Mutational analysis of a minibinder against a periplasmic Tol protein

The target is the periplasmic component of the Tol biopolymer transport system from Cytophagales, or possibly one domain of it.

Target sequence: MLQKTYTLLFFILLFNLKSFAQNSTDIIAIDVKKSFGKIELIPGTETKITDRKGYDNQPNFINDKQLAFSSADEKGNFDIIIYNFETGKFTNLTKTPNQNEYSPRITDCGLYVSAVTVEEGGLQRLWLYPTNFGEPELLYDDILPVGYYDWFDNKAAMFVLGQPNSLVYPYSKSDVLTISQNIGRSVVKRPKTSIISFIDKNSISEISDSKSYAIKGFDLEKKESIDLGSTKGLVEDFIWLDKKHLLTSEGNSLFIRKFNEDTWYKIGEVNLPNYQKISRLSYSPKLKKIIIVMDRMD

Starting binder sequence: SDHEQVISETLELVRMLNEAQAEKDSEKRRARVEDAIALTLRIIATAQKVEKRGPIPGVKPLIEALYLALFILSPQL

Modelled complex:
């Protein structure tokens, strides 16, 4: 009888979900210096913003002095934590025991920290959390499940999970453009432009057995596609340092490239005991700091 | 049938979860997690069609477990 089959599937799936483990990570800051348009890491300046077993990830600067990130407590609840570089204080912005929040960003207006929220009942949508601890707001009730995003013109370009995944931009409620499909997880506005950049995983190039993805831009005002070169290998994490320069990681090393050039240049390597694999990146030009996430080895 | 699809794809999802859990390379593990999320979404869509045609005990709990899978997997992207 189908009832018994479905009941068995339920228990099999639950058992396998309970045994699924996730990696411990930490958020680390590193000082940089600029000289004649070059950025280099300052060795020995690594600072552990977090230092614990558990999930601390997805850091983004929300202003010149504050970094937001997603943090899991001992019960597996995820909240948005804000770290203040001036005071050294941590603040829990969301405090939501029945919901989990990921991928925090400052909104264009500066009054909200947005996040991807897994709601009670499983929906995964983009929410706005007032910086004054007022009532949160659901932004797009019909765009789900959201993975990653970035802001332009008070609207979000969103990575929507699916088969295939897609990148969408809602010009209005009735006018939602699909920009691309089968993309990587970095969805990043090129600073001071209308260009949303992303990785096109449909476009793989190979030179001497080294594969890479294409990085593409879409100009949301002109509605035109732009070629932004290639990734460093098959790494899917990148950000913009400014209007002209991309930052990426590979292994324990950081690399920079101008958007219109072909070659990635190493700017440094992070050698911390018991850490490996740089992922997720953020940058503050005013603090002269790059923020990275690394896997804990312990 | 839709029943056969839900059954076979849920078993495949279990295999994918085991492969992702065993994967030591973080980038390869992330790619396996993406595939598992995509499959989970496809199973949910088909299971919801089954539930709408007439409740069968076990389908609604399975849908809830599939949403839990999304909850567990999404932070690992």
């Amino acid at each position: 009888m189908l009832q018994k089959t479905y009941t068995l599937l339920f228990f099999i799936l639950l058992f396998n979900l309970k045994s699924f483990a996730q990696n411990s990570t930490d958020i680390i800051a590193i000082d940089v210096k600029k000289s004649f348009g070059k950025i280099e890491l300052i060795p020995g300046t690594e600072t552990k913003i977090t230092d614990r077993k558990g999930y601390d990830n997805q850091p983004n600067f929300i202003n010149d002095k504050q970094l937001a990130f997603s943090s899991a407590d001992e019960k597996g609840n995820f909240d948005i934590i804000i770290y203040n570089f001036e005071t050294g204080k941590f603040t829990n912005l969301t405090k939501t025991p029945n919901q989990n929040e990921y991928s925090p960003r400052i909104t264009d207006c500066g009054l909200y920290v947005s996040a991807v929220t897994v709601e009670e009942g499983g929906l995964q949508r983009l929410w706005l959390y007032p910086t004054n601890f007022g009532e949160p707001e659901l932004l797009y009730d019909d765009i789900l499940p959201v993975g990653y995003y970035d802001w332009f013109d008070n609207k979000a370009a969103m990575f929507v999970l699916g088969q295939p995944n897609s990148l969408v931009y809602p010009y209005s409620k009735s006018d939602v453009l699909t920009i691309s499909q089968n993309i990587g997880r970095s969805v990043v506005k090129r600073p001071k432009t209308s260009i949303i950049s992303f990785i096109d995983k449909n476009s793989i190039s190979e030179i001497s057995d080294s594969k890479s993805y294409a990085i593409k831009g879409f100009d949301l005002e002109k509605k035109e596609s732009i070629d932004l070169g290639s990734t460093k290998g098959l790494v899917e994490d990148f950000i913009w340092l400014d209007k002209k320069h991309l930052l990426t990681s590979e292994g324990n090393s950081l690399f920079i490239r101008k958007f219109n050039e072909d070659t990635w240049y190493k700017i440094g390597e992070v050698n911390l005991p018991n850490y490996q694999k740089i992922s997720r990146l953020s940058y503050s030009p005013k603090l002269k700091k790059i923020i990275i996430v690394m896997d804990r080895m312990d | 049938s839709d029943h056969e699809q839900v059954i076979s794809e849920t078993l495949e999802l279990v295999r994918m979860l085991n492969e992702a859990q065993a994967e030591k390379d973080s980038e390869k593990r992330r790619a396996r997690v993406e595939d598992a999320i995509a499959l989970t979404l496809r199973i949910i869509a088909t299971a919801q069609k089954v539930e709408k045609r007439g409740p069968i005990p076990g389908v609604k709990p399975l849908i809830e477990a599939l949403y839990l899978a999304l909850f567990i997997l999404s932070p690992q992207l």

None of these binders has been made or assayed, so all structures and effects on binding are predictions.

1. The first design applies V14E+R30A+L77V to the starting binder, its parent. Binder Val14 rests against target Ile12, Leu13 and Asn16, Arg30 lies against Arg185, and Leu77 touches Tyr148 while its backbone hydrogen-bonds to Arg185 and Arg280. The mutations are predicted to impair binding severely and are discarded. Glu14 retains only Ile12, Ala30 scarcely reaches Arg185, and Val77 keeps only the Arg280 bond. A charge beside hydrophobic residues and two shortened side chains may all contribute.

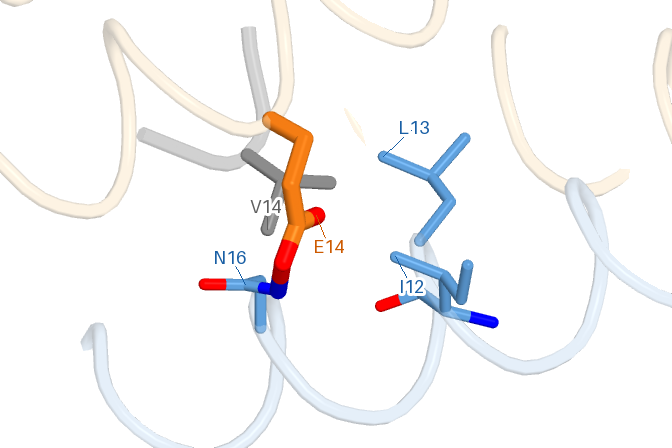
V14E beside target Ile12, Leu13 and Asn16, with the old side chain gray, the new one orange and target residues blue. Only one of the repeated predictions is pictured each time, with dashes for its possible hydrogen bonds; the text goes by what most predictions agree on, which may be fewer bonds.

2. V6I+T10K+R29E alters binder Val6, which touches target Tyr6, Thr10, which touches Leu9, and Arg29, which hydrogen-bonds to the Ala21 backbone. Binding is predicted to be impaired, so the parent stays. Ile6 keeps its partner and Lys10 reaches target Leu9 and Leu13, but Glu29 makes no lasting contact. Binder Ile7 and Leu11 lose Leu9, suggesting that lysine disturbs the fit between the helices.

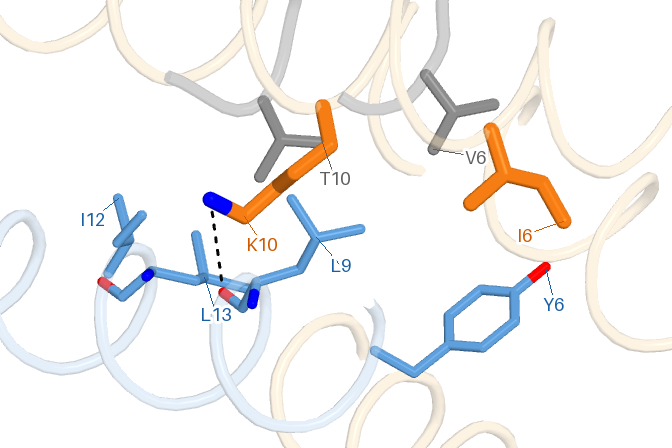
T10K and V6I with target Tyr6, Leu9, Ile12 and Leu13.

3. The next design is H3M+A69I+S74I. Binder His3 touches target Leu2 and Tyr6, hydrogen-bonding to the latter, while Ala69 meets target Leu17 and Ser74 hydrogen-bonds to Gln124. The set is predicted to impair binding greatly and is dropped. Met3 holds Tyr6 only through its own backbone, Ile74 merely touches Gln124, and Ile69 adds target Leu13. Losing side-chain hydrogen bonds may outweigh the added hydrophobic contact.

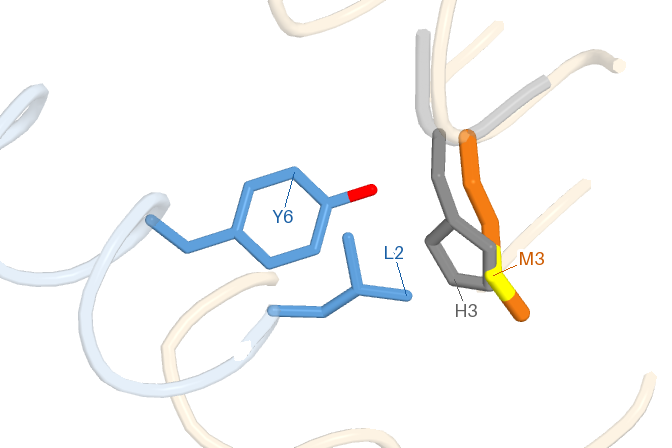
H3M with target Leu2 and Tyr6.

4. E27L+V33A+A65M changes binder Glu27 and Val33, which graze target Leu234 and Phe20 respectively, and Ala65, which sits against target Phe10 and Leu13. Predicted binding is essentially unchanged, and the parent is retained. Met65 extends to target Leu14 and Leu17, whereas Leu27 and Ala33 have no stable partner. The contacts do not explain why this wider packing brings no net gain.

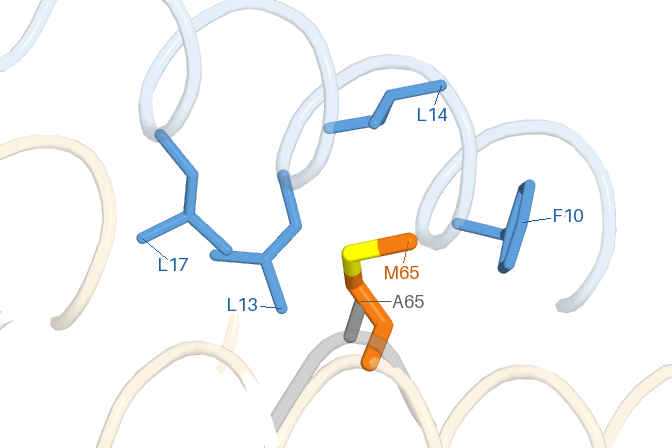
A65M with target Phe10, Leu13, Leu14 and Leu17.

5. R42H+Y67K+F71E replaces binder Arg42, hydrogen-bonded to target Gln163, Tyr67, lying on Gly122, and Phe71, lying on Asn100 and Val118. The combination is predicted to improve binding, and this design becomes the parent. Lys67 touches target Gly121, while His42 and Glu71 make no persistent contact. Elsewhere, binder Gln21 gains a bond to the target Asn16 backbone, and Glu27 settles against Glu236. The local losses do not explain the gain, which may reflect a shift in how the binder sits.

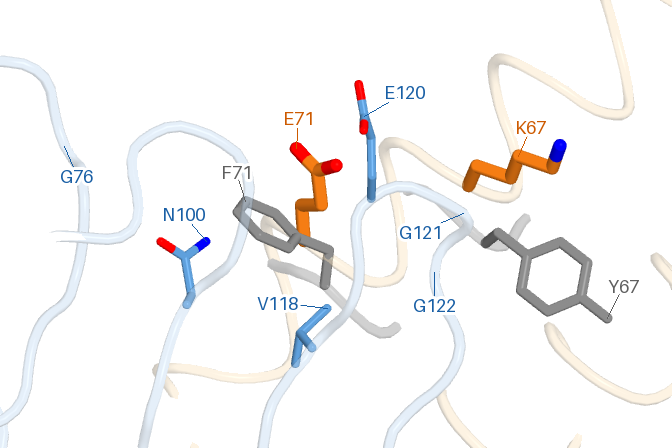
F71E and Y67K with target Asn100, Val118, Gly121 and Gly122.

6. Q21R+E71F+P75Q follows. Binder Gln21 hydrogen-bonds to target Asn16 and Ser19 and touches Phe20, Glu71 has no regular partner, and Pro75 nestles among Tyr55, Phe78 and Tyr102. A large impairment of binding is predicted, leaving the parent in place. Arg21 loses Ser19, and the restored Phe71 only brushes the target. Gln75 finds new hydrogen bonds but keeps only Phe78 of the aromatic cluster, which probably suits a compact proline ring better than a flexible amide.

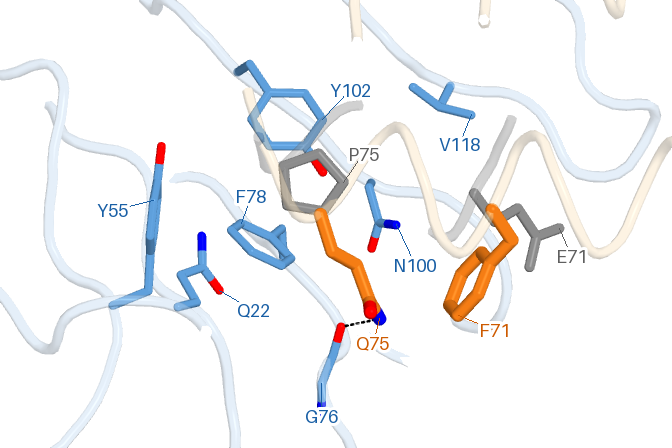
P75Q and E71F with target Tyr55, Phe78, Asn100 and Tyr102.

7. I7V+R30K+E34G affects binder Ile7, against target Thr5 and Leu9, Arg30, against Arg185 and salt-bridged to Glu236, and Glu34, which hydrogen-bonds to Tyr148 and touches Leu161. These mutations are predicted to impair binding sharply and are not kept. Val7 preserves its contacts, but Lys30 loses the salt bridge and lies near the positive target Arg185 and Arg280. Gly34 gives up Tyr148 and may also loosen the binder's second helix.

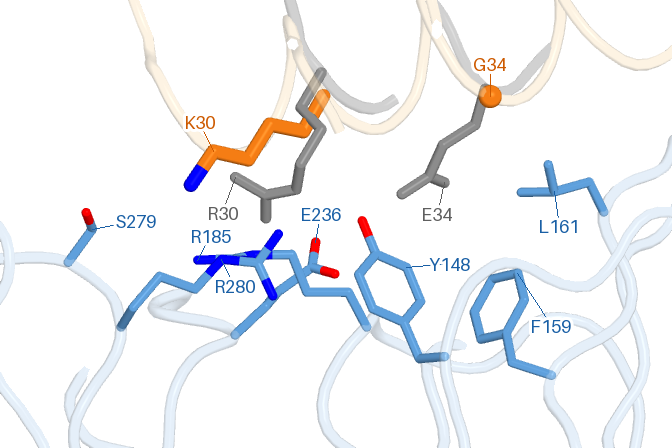
R30K and E34G with target Tyr148, Leu161, Arg185, Glu236 and Arg280.

8. H3W+A20M+Q21V changes binder His3, beside target Leu2 and Tyr6, and Ala20 and Gln21, both on Phe20, with Gln21 also bonded to Asn16 and Ser19. Predicted binding is heavily impaired, and the parent stands. Met20 and Val21 still touch Phe20, but valine cannot form the side-chain hydrogen bonds. Trp3, like Met3 earlier, loses packing against Tyr6, which suggests that histidine fits this site particularly well.

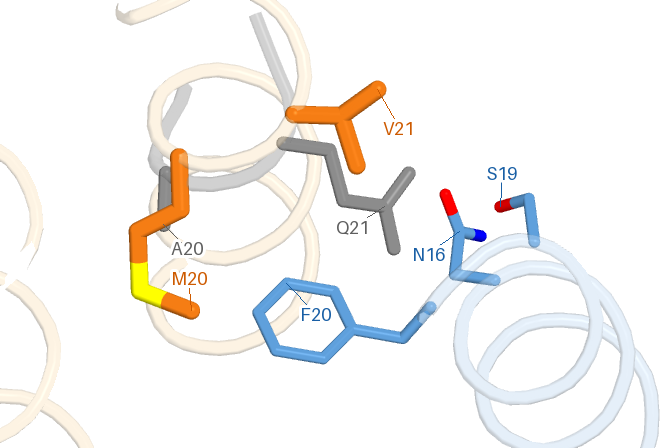
Q21V and A20M with target Asn16, Ser19 and Phe20.

9. In T10I+R30M+L68Q, the binder residues replaced are Thr10, on target Leu9, Arg30, by Arg185 and Glu236, and Leu68, which skims Leu14. The changes are predicted to impair binding strongly and are set aside. Ile10 and Gln68 keep similar contacts, while Met30 touches Arg185 without bridging to Glu236, and binder Leu77 loses its Arg185 bond. Relief from charge repulsion apparently fails to offset these losses.

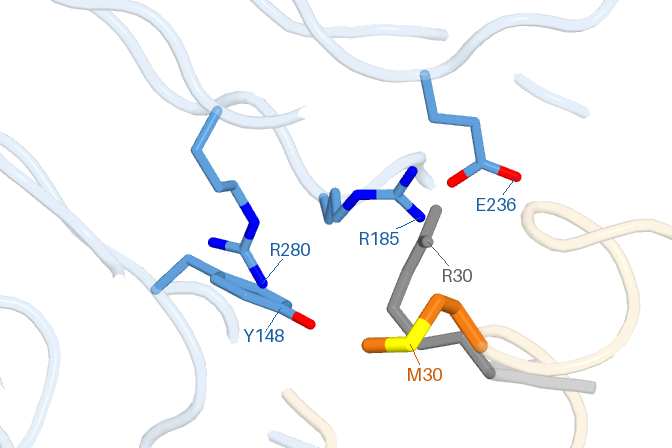
R30M with target Tyr148, Arg185, Glu236 and Arg280.

10. L17I+R30I+K67Y mutates binder Leu17, which meets target Leu17 and Phe20, Arg30, again by Arg185 and Glu236, and Lys67, on Gly121. This set is predicted to impair binding, and the parent continues. Ile17 keeps both partners and Tyr67 adds target Gly122. Ile30 cannot form the salt bridge, a plausible cause, although binder Glu34 also loses its packing against Tyr148.

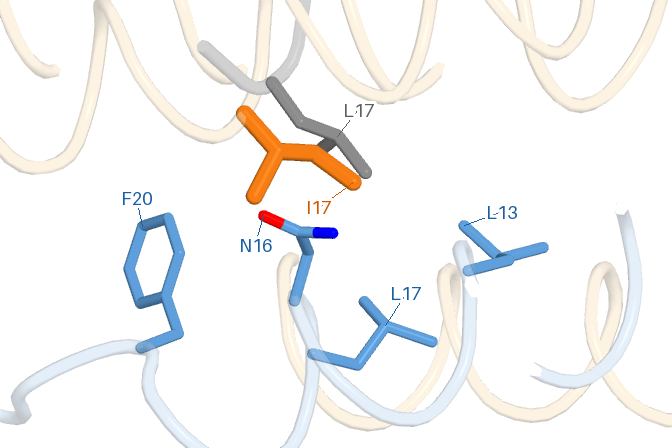
L17I with target Leu13, Asn16, Leu17 and Phe20.

11. V6T+A38L+L77Y alters binder Val6, against target Tyr6, Ala38, against Leu161, and Leu77, against Tyr148 with a backbone bond to Arg185. Binding is predicted to be greatly impaired, so none is adopted. Thr6 keeps Tyr6, Leu38 adds Gly162, and Tyr77 gains Leu161 and further backbone hydrogen bonds. The contacts offer no clear explanation, though the larger residues may crowd binder Glu34, which no longer packs with Tyr148.

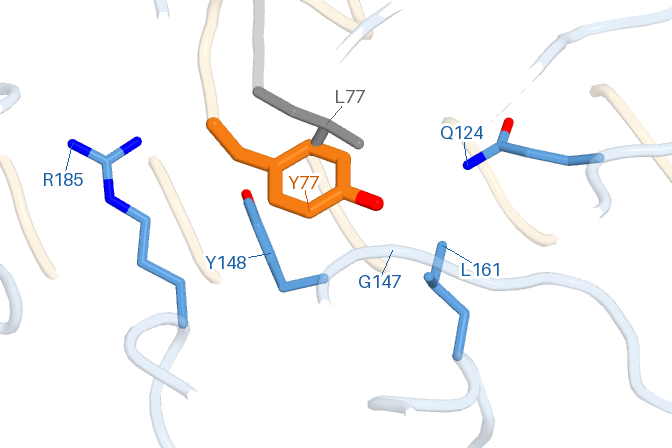
L77Y with target Tyr148, Leu161 and Arg185.

12. The design E27W+V33T+L62E comes next. Binder Glu27 bonds to the target Glu236 backbone, near the negative charges of Glu236 and Asp237, while Val33 grazes Phe20 and Leu62 rests on Tyr6 and Leu9. The prediction is severely impaired binding, and the parent remains. Trp27 spreads over target Arg185 and Val235 to Asp237, and Thr33 changes little. Glu62 bonds to the Phe10 backbone but places a charge against the hydrophobic target helix, probably at considerable cost.

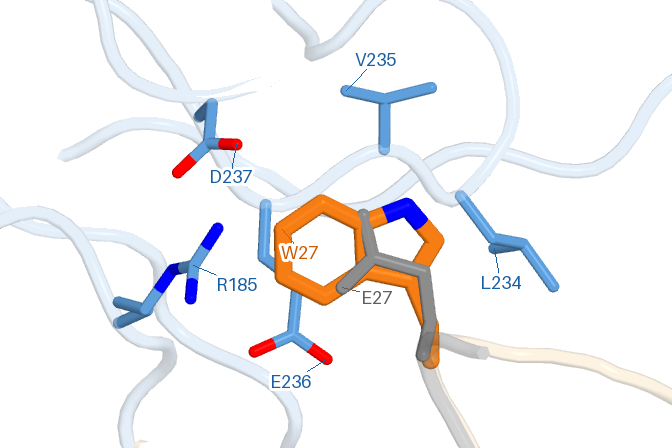
E27W with target Arg185, Val235, Glu236 and Asp237.

13. E27H+A65L+K67Y replaces binder Glu27, beside target Glu236 and Asp237, Ala65, on target Phe10, Leu13 and Leu14, and Lys67, on Gly121. Together they are predicted to improve binding and are carried forward. His27 lies against Val235 and Glu236, Leu65 adds target Leu17, and Tyr67 covers Gly121 and Gly122, bonding to the Gly121 backbone. Reduced repulsion and fuller packing are plausible reasons. No mutation can be credited alone, particularly as Met65 made the same contacts in design 4 and Tyr67 appeared in design 10.

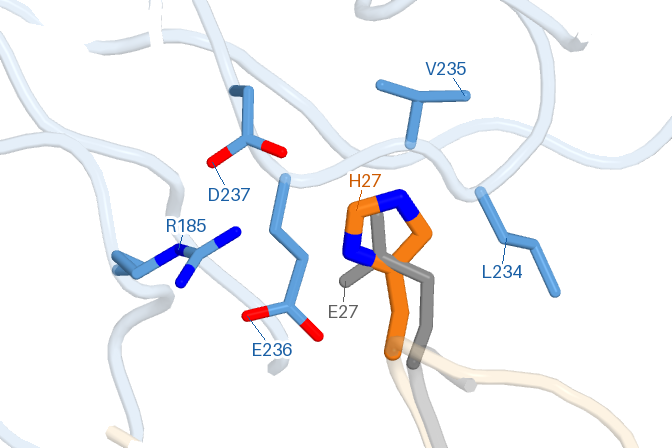
E27H with target Val235, Glu236 and Asp237.

14. L17I+Q21K+S26D changes binder Leu17, against target Leu17 and Phe20, Gln21, bonded to Ser19 and touching Phe20, and Ser26, which lacks a stable partner. The mutations are predicted to leave binding about the same and are not retained. Ile17 and Lys21 keep their neighbours, and Asp26 forms a salt bridge with target Lys277. Binder His27 trades Val235 and Glu236 for Tyr213 and Leu234, so gains and losses may cancel.

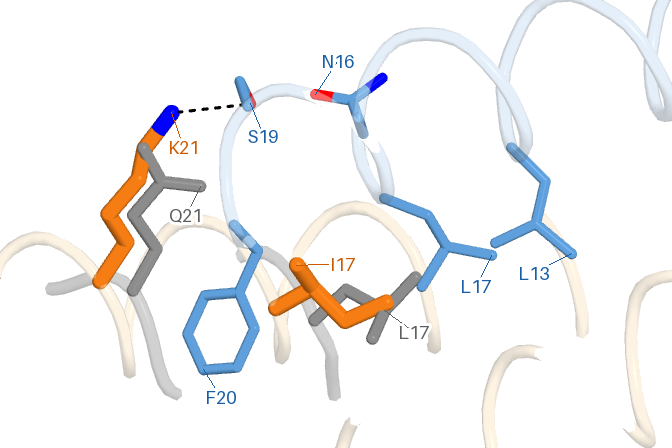
L17I and Q21K with target Leu17, Ser19 and Phe20.

Design 13 is the best overall. It differs from the start by E27H+R42H+A65L+F71E, position 67 having returned to tyrosine. These mutations are predicted to improve binding greatly, with a confidently modelled interface.

Final binder sequence: SDHEQVISETLELVRMLNEAQAEKDSHKRRARVEDAIALTLHIIATAQKVEKRGPIPGVKPLIELLYLALEILSPQL

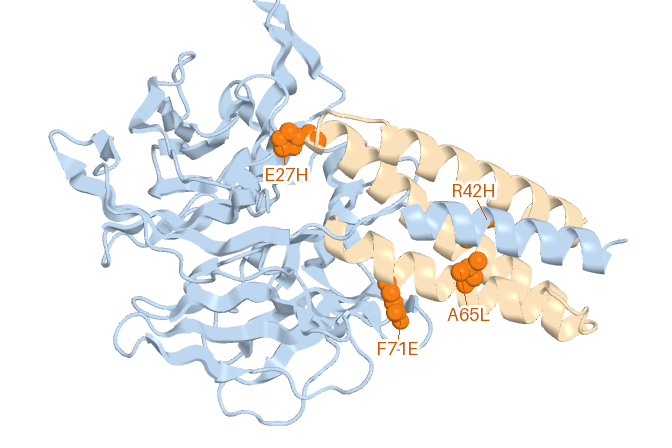
The final complex, with the target pale blue, the binder pale orange and side chains that differ from the start as orange spheres.

Because mutations always come in groups, the preferences of individual positions are inferred. The predictions favor a largely hydrophobic face against the target's N-terminal helix, formed by binder Val6, Ile7, Thr10, Val14, Leu17, Leu62 and Leu65, with isoleucine apparently tolerated at 17. At its ends they favor His3 against target Tyr6 and a residue at 21, glutamine or lysine, that hydrogen-bonds to Ser19. On the target's strands and loops, they favor binder Arg30 paired with Glu236, Glu34 and Leu77 against Tyr148, Ser74 bonded to Gln124, and Pro75 in the aromatic cluster. Histidine appears to suit position 27 beside the acidic loop, while positions 42 and 71 need no direct contact. The predictions disfavor designs that put charges at 10, 14 or 62, replace His3, Arg30, Pro75 or Leu77, or enlarge Ala38, even when new contacts appear.